Q: The target is the DUF484 family protein from Robiginitomaculum sp., and the binder is a nanobody. Structures and binding effects alike are computed estimates, and no experiment has tested them. Residues are numbered sequentially along each chain.
Target sequence: MSEEHSAAIINLDSAARLRLEGKVRRLAMERDALIQTMRTNHASTAQIHGAVLALVDARDLGMLDQRLAGHVRQSLGADVLRVLVEGLQSPDHTRAIQGAPKGLVLRVMDGHNERLGPCQAYGPDVFGTEAEALRSEMLIRINVRGREGLFALGSRDRLTYRPDHGTDLAAFLARVVERLVAAWAPA
Starting nanobody: QVQLQESGGGSVQAGGSLTLSCAASGYTDFIIGMGWFRQAPGKENEGVAAINFFSGRTTYADSVKGRFTISRDNAKDTVYLRMNSLKPEDTAIYYCASYSFDLEGLSFKVYWGQGTQVTVSS

Backbone model:
């Protein structure tokens, strides 16, 4: 598109405004087609998009928790998903979002920002009663208004999370989640 | 806000090759994927190739399969379009686009480059 399509076009009569509105609709349809082209790139792109939309559409902490425990967990292929925040009092009726005692993140992560591999002895501190059935984990540090936290995925399959795997998708979602929990969690 | 800078356009004869590059810069966005689109005079915008940044998978328009290759520098937010066996019908303005998530606005965005001209002579 040429830069000569300037602001002067915007100050036009009714007929010209209808033509501009038609052009804007075509551009929006082209944008949507471009998004669709990138979505058909791979199933993981569609899963990321759906997972993020499920999260950002949540209207309160309870809904956010439900989306994390359900749709987002399933999109990531995890058997268990937890979001732990140090110093947060665990809300009633949540499954994924929970408070954690101060110092848990330091103990579990030992200074690392991300960990993947076989589940460790601290499993019950991270995954609660479900830890017994889990065999592999992916743990990502988060920060919720200055509080240490964890975005934690667990699998009953030993091979789901291996130390040589990438974390790019989970790290991305962890950044989205930490901002959303900060928006809804009590101070 | 993501800014995209294309380079590598120009004129070649039919059968020739060109490589386009697109460098993304910006502050807060996660890039989900990048792609190349083209618009020839009098034609609609056409998707040419795209690459997913999480999976590394690529897609191509049927008209360019086997001739064009999209690739990414894993250390940078830069993608390349290697165009071989160019034909006059490949003549177009080529635009880089990114599909990104803006963490500040919590929304998906599509960003466009300024475009680079590719001209293939008979």
The first mutation is Y99E, in the binder's CDR3 loop. How does it look for binding?

A: Very promising: predicted binding improves by a large margin, so Y99E becomes the running best. In the starting model, the binder's Y99 lies against the target's I35 and hydrogen-bonds to the target's H49. E99 gives up I35 but keeps the hydrogen bond and also rests against H49. The binder shifts, and its I32 now reaches the target's F172. A likely reason is charge, since an acid suits a histidine that can carry a positive charge.

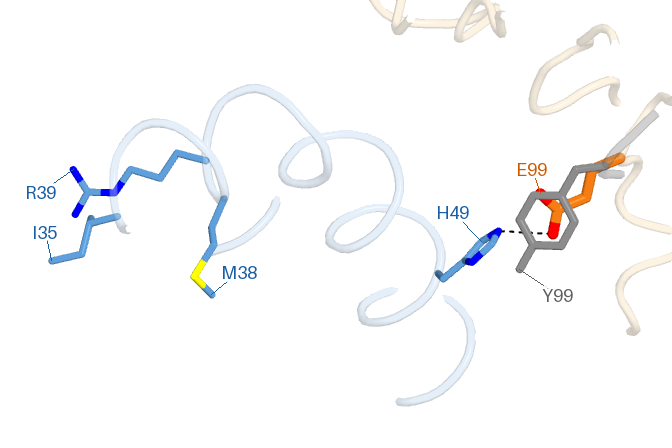
Y99E beside the target's I35, M38, R39 and H49, with the old side chain in gray, the new one in orange and the target's residues in blue. These views use one predicted model apiece and draw its polar contacts as dashes; the text goes by what most predictions agree on, which may be fewer bonds.

Q: Next is N52P, in CDR2. What would you expect it to do to the strength of binding, if anything?

A: Probably nothing; the prediction is about level with the running best, which stays as it was. The binder's N52 makes only light contact with the target's S44, T45 and I48, and P52 keeps just a light touch on T45. Proline's side chain cannot hydrogen-bond as asparagine's can, but in this model there is little at that spot to lose.

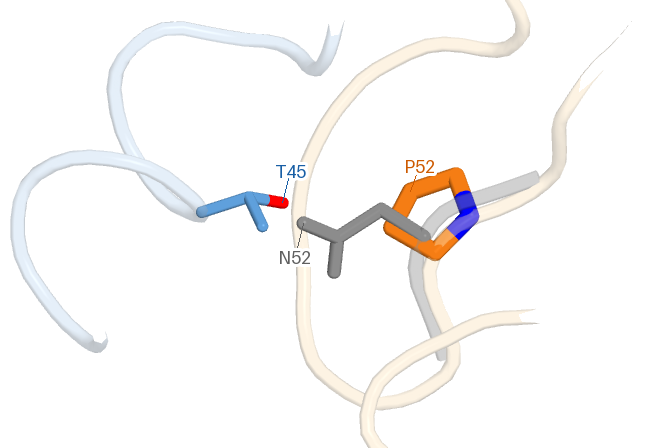
N52P near the target's T45, with the old binder laid onto the new pose.

Q: F30M, in CDR1: keep or toss, binding-wise?

A: Toss; predicted binding worsens, and F30 stays. The new M30 still touches the same two target residues as F30 did, F172 and R175, so its own contacts don't explain the drop. The visible loss is next door: as the pose shifts, the binder's I32 no longer reaches the target's F172. That may be part of the cost.

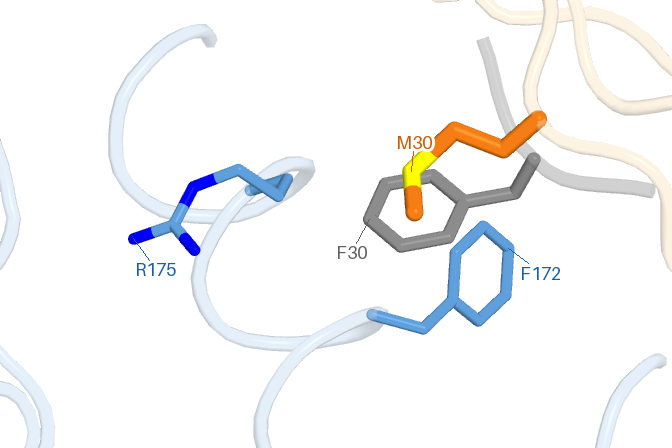
F30M near the target's F172 and R175, with the old binder laid onto the new pose.

Q: The next mutant carries two mutations, F53L in CDR2 and F101Q in CDR3. Should this pair be avoided?

A: Yes, predicted binding drops sharply, and neither mutation is kept. In the running best, F53 only grazes the target's D168, while F101 sits against the target's V52, F172 and V176, all hydrophobic. The model gives no trustworthy placement for the mutant, so its new contacts can't be read. Polar glutamine looks ill suited to that oily patch, though this mutant alone cannot separate the two mutations.

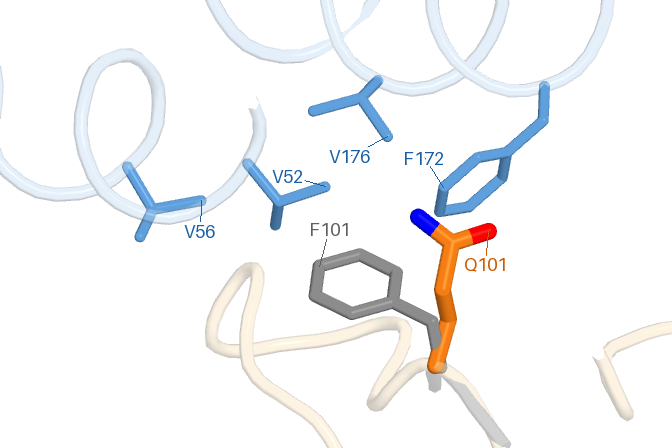
F101Q near the target's V52, V56, F172 and V176, with the variant laid onto the earlier design's pose.

Q: How does a mutant with F101Y alone compare with the running best in its affinity for the target?

A: It is predicted to fall far short, so F101 stays. This is a single mutation, so the loss belongs to position 101. Tyrosine keeps the aromatic ring and adds a hydroxyl, and that polar group may be unwelcome where F101 meets the target's V52, F172 and V176. Again the model can't place the mutant reliably, so this is an inference from the old contacts.

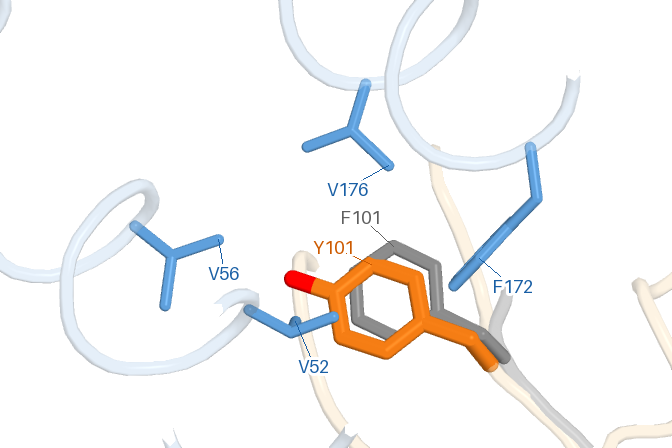
F101Y near the target's V52, V56, F172 and V176, with the variant laid onto the earlier design's pose.

Q: How does R57T in CDR2, combined with F101L in CDR3, look for binding?

A: Poor; predicted binding deteriorates badly, and the running best is unchanged. R57 has only a faint contact with the target's S44, whereas F101 touches V52, F172 and V176. Leucine is hydrophobic but smaller than phenylalanine and has no ring, so it may fill that patch less well. The mutant has no dependable modeled pose, and the pair leaves R57T's share unknown.

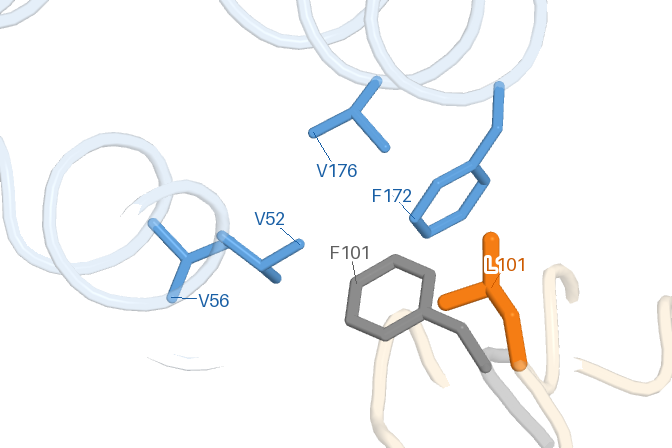
F101L near the target's V52, V56, F172 and V176, with the variant laid onto the earlier design's pose.

Q: What would you expect F30V in CDR1 plus F54M in CDR2 to do to the strength of binding, if anything?

A: Probably nothing; the mutant is predicted to be about equal to the running best, and neither mutation is carried forward. V30 keeps the target's F172 but loses R175. M54 keeps everything F54 touched: the target's I48, D168, L169 and F172. Both replacements remain hydrophobic, which may be why the pair is tolerated, although two opposing effects could also cancel.

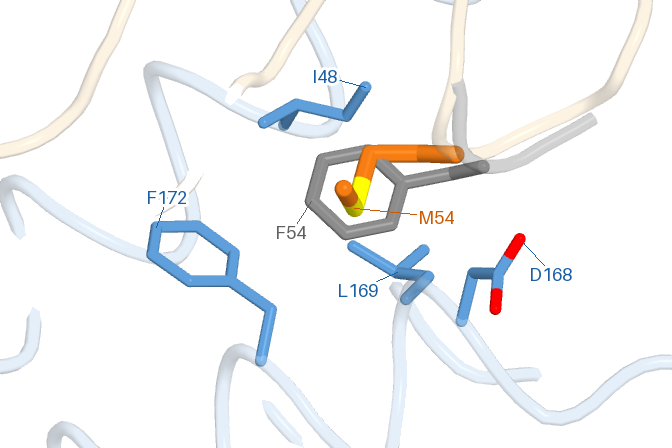
F54M near the target's I48, D168, L169 and F172, with the old binder laid onto the new pose.

Q: S55K, in CDR2: keep or toss, binding-wise?

A: Toss; binding is predicted to worsen, and S55 stays. The small serine lightly touches the target's S44. The lysine loses that contact and reaches only a glancing one with the target's Q47, while the pose shifts. A long, charged side chain appears to gain nothing here that repays its bulk.

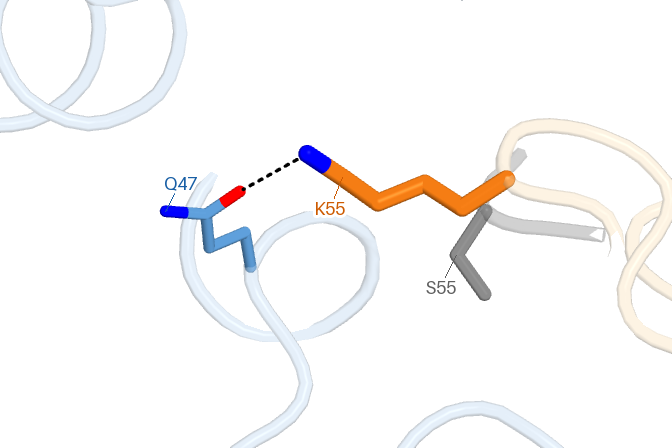
S55K near the target's Q47, with the old binder laid onto the new pose.

Q: Should R57S in CDR2 together with E99V in CDR3 be avoided?

A: Yes, predicted binding drops, and both positions stay as they were. S57 keeps the same faint contact with the target's S44 that R57 had. The clearer change is at 99, where E99's hydrogen bond to the target's H49 disappears and V99 rests against the target's M38 instead. Losing a charged, hydrogen-bonding group is a plausible cost, but the pair doesn't prove which mutation is responsible.

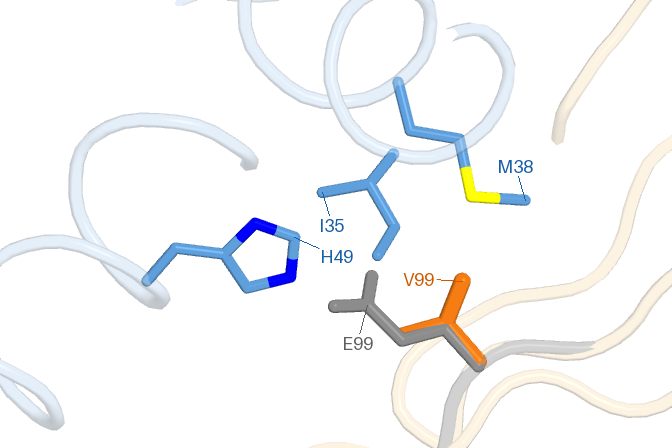
E99V near the target's I35, M38 and H49, with the old binder laid onto the new pose.

Q: How does the E99R mutant, changed only at that CDR3 position, compare with the running best in its affinity for the target?

A: It is predicted to fall far short, so E99 stays. The listed contacts barely differ: R99, like E99, hydrogen-bonds to the target's H49 and rests against it. What reverses is the charge, from negative to positive. That fits the idea that this spot favors an acid, and it shows that keeping a contact does not guarantee keeping the predicted affinity.

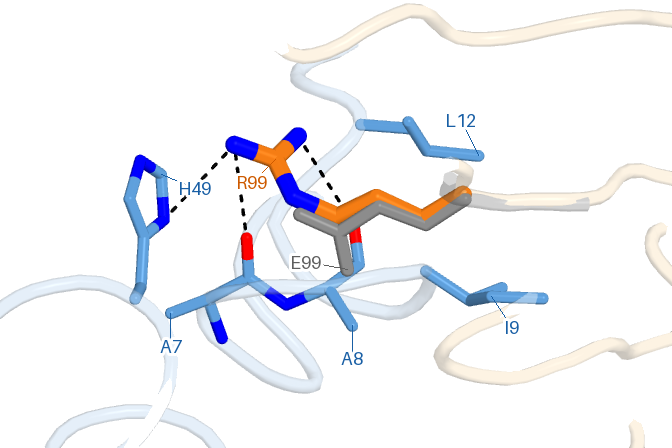
E99R near the target's A7, A8, I9, L12 and H49, with the old binder laid onto the new pose.

Q: How does F54I in CDR2 with E99Y in CDR3 look for binding? The second mutation restores the starting residue.

A: Poor; the predicted loss is large, and the running best stands. I54 keeps the target's I48 but loses D168, L169 and F172, as might be expected of a smaller side chain. Y99 touches the target's I35, M38 and H49 and hydrogen-bonds to H49, yet those extra contacts don't rescue the mutant. Elsewhere, the binder's F30 loses R175 and its I32 loses F172. The first mutant already favored glutamate over tyrosine at 99, but F54I's own share isn't isolated.

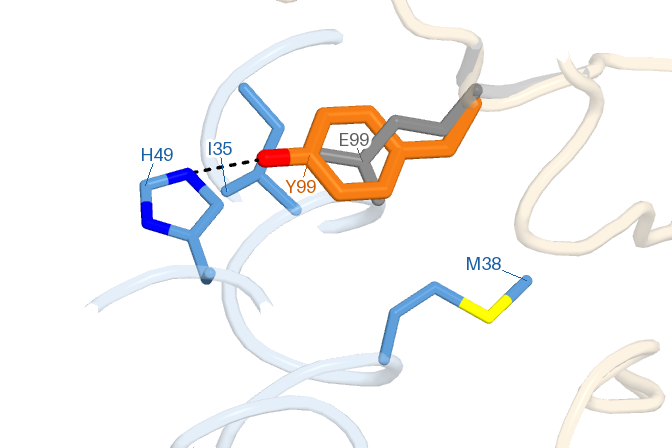
E99Y near the target's I35, M38 and H49, with the old binder laid onto the new pose.

Q: What would you expect I32L in CDR1 plus L103R in CDR3 to do to the strength of binding, if anything?

A: Probably weaken it greatly; neither mutation is kept. The binder's I32 touches the target's F172, and its L103 lies against the target's R175, V176 and R179. Placing an arginine beside two target arginines invites charge repulsion, a likely contributor. The mutant's pose is too uncertain to show new contacts, and I32L is not tested separately.

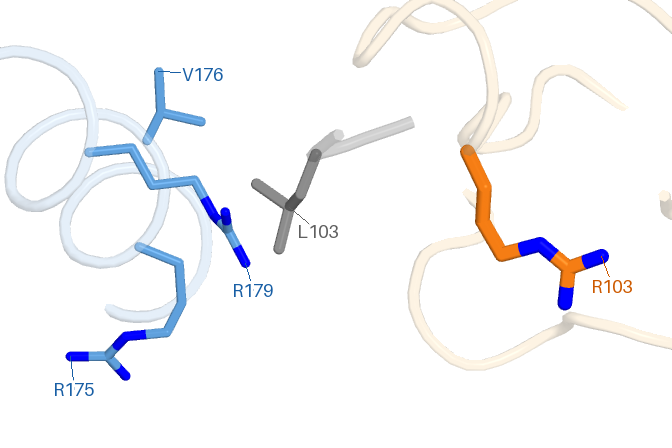
L103R near the target's R175, V176 and R179, with the variant laid onto the earlier design's pose.

Q: F30V in CDR1 with R57D in CDR2: keep or toss, binding-wise?

A: Keep; predicted binding improves, and both mutations join Y99E in the running best. V30 holds the target's F172 but not R175, and D57 grazes S44 just as R57 did. The gains lie elsewhere: the backbone of the binder's L103 hydrogen-bonds to the target's R179, and L106 now rests against R179 too. Trading a positive charge for a negative one may suit a target surface with several arginines, but the pair doesn't settle which mutation helps.

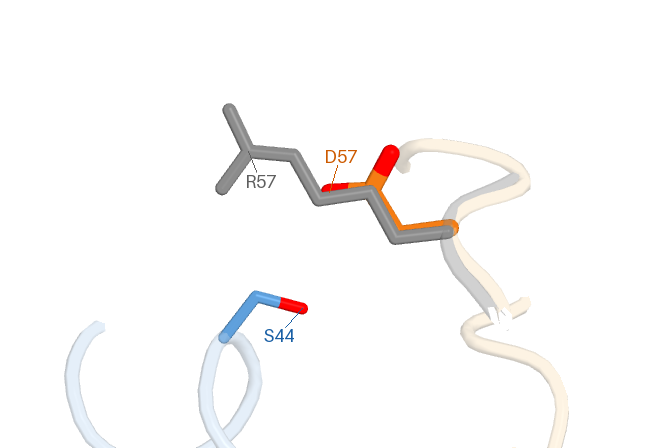
R57D near the target's S44, with the old binder laid onto the new pose.

Q: Should E99Q with F101L, both in CDR3, be avoided?

A: Yes, predicted binding drops steeply, and the running best is unchanged. E99 hydrogen-bonds to the target's H49, and F101 covers V52, F172 and V176. Glutamine is polar but lacks glutamate's charge, and leucine lacks phenylalanine's ring; either could hurt. With no reliable pose for the mutant, the blame can't be divided.

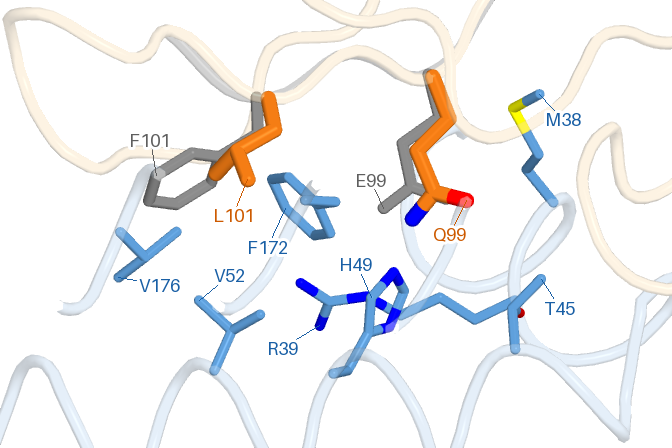
E99Q and F101L near the target's M38, R39, T45, H49, V52, F172 and V176, with the variant laid onto the earlier design's pose.

Q: How does the mutant with G33F in CDR1 and G105R in CDR3 compare with the running best in its affinity for the target?

A: It is predicted to outperform it, so both mutations are carried forward. G33 had no steady target contact, while F33 reaches the target's I35, M38 and T45. The binder's F37 also gains L34 and I35, and its A50 gains M38. Added hydrophobic surface is a plausible reason. R105 touches nothing steadily, so its contribution is unclear.

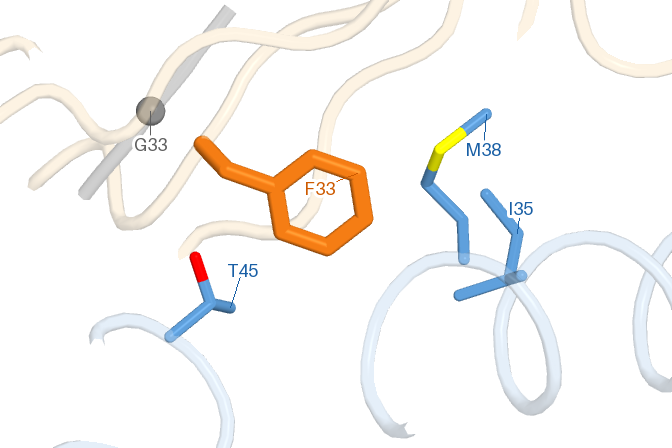
G33F near the target's I35, M38 and T45.

Q: Which design is best overall?

A: That last mutant, predicted to bind far better than the start. It carries Y99E, F30V, R57D, G33F and G105R.
Final nanobody: QVQLQESGGGSVQAGGSLTLSCAASGYTDVIIFMGWFRQAPGKENEGVAAINFFSGDTTYADSVKGRFTISRDNAKDTVYLRMNSLKPEDTAIYYCASESFDLERLSFKVYWGQGTQVTVSS

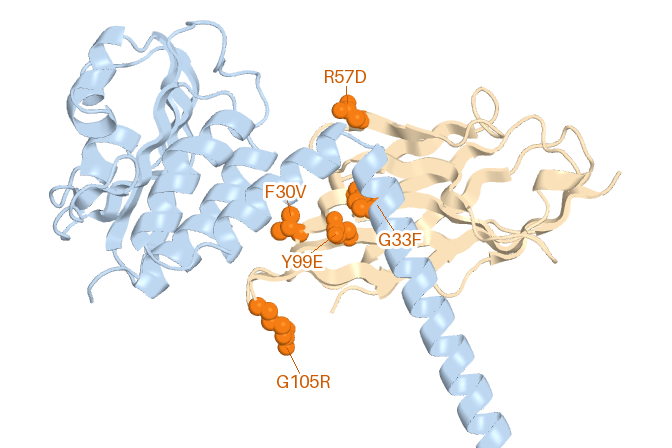
The whole final complex, with the target in pale blue, the binder in pale orange and the side chains that differ from the start as orange spheres.

Q: What does this target want from a binder?

A: The predictions favor a hydrophobic core with an acid beside it. F101 is the firmest requirement: it covers the target's V52, V56, F172 and V176 in the final model, and every mutant that replaces it, with Y alone or with Q or L in company, is predicted to do far worse. F54 and L103 also cover hydrophobic ground. Methionine seems tolerable at 54, while the isoleucine and arginine mutants there and at 103 fare badly, each alongside a second mutation. F33 looks like a useful addition against I35 and M38, though it arrived with G105R.

At 99, the predictions favor glutamate, which forms a salt bridge with the target's R39 in the final model. Arginine is the clearest thing to avoid there, and valine, glutamine and a return to tyrosine all appear in weaker mutants. Aspartate at 57 sits in the best design, bonding to S44, but its benefit isn't isolated from F30V. At 55, keep the small serine rather than lysine. Position 30 accepts valine in two mutants, yet methionine is predicted to hurt, and the contacts don't fully say why.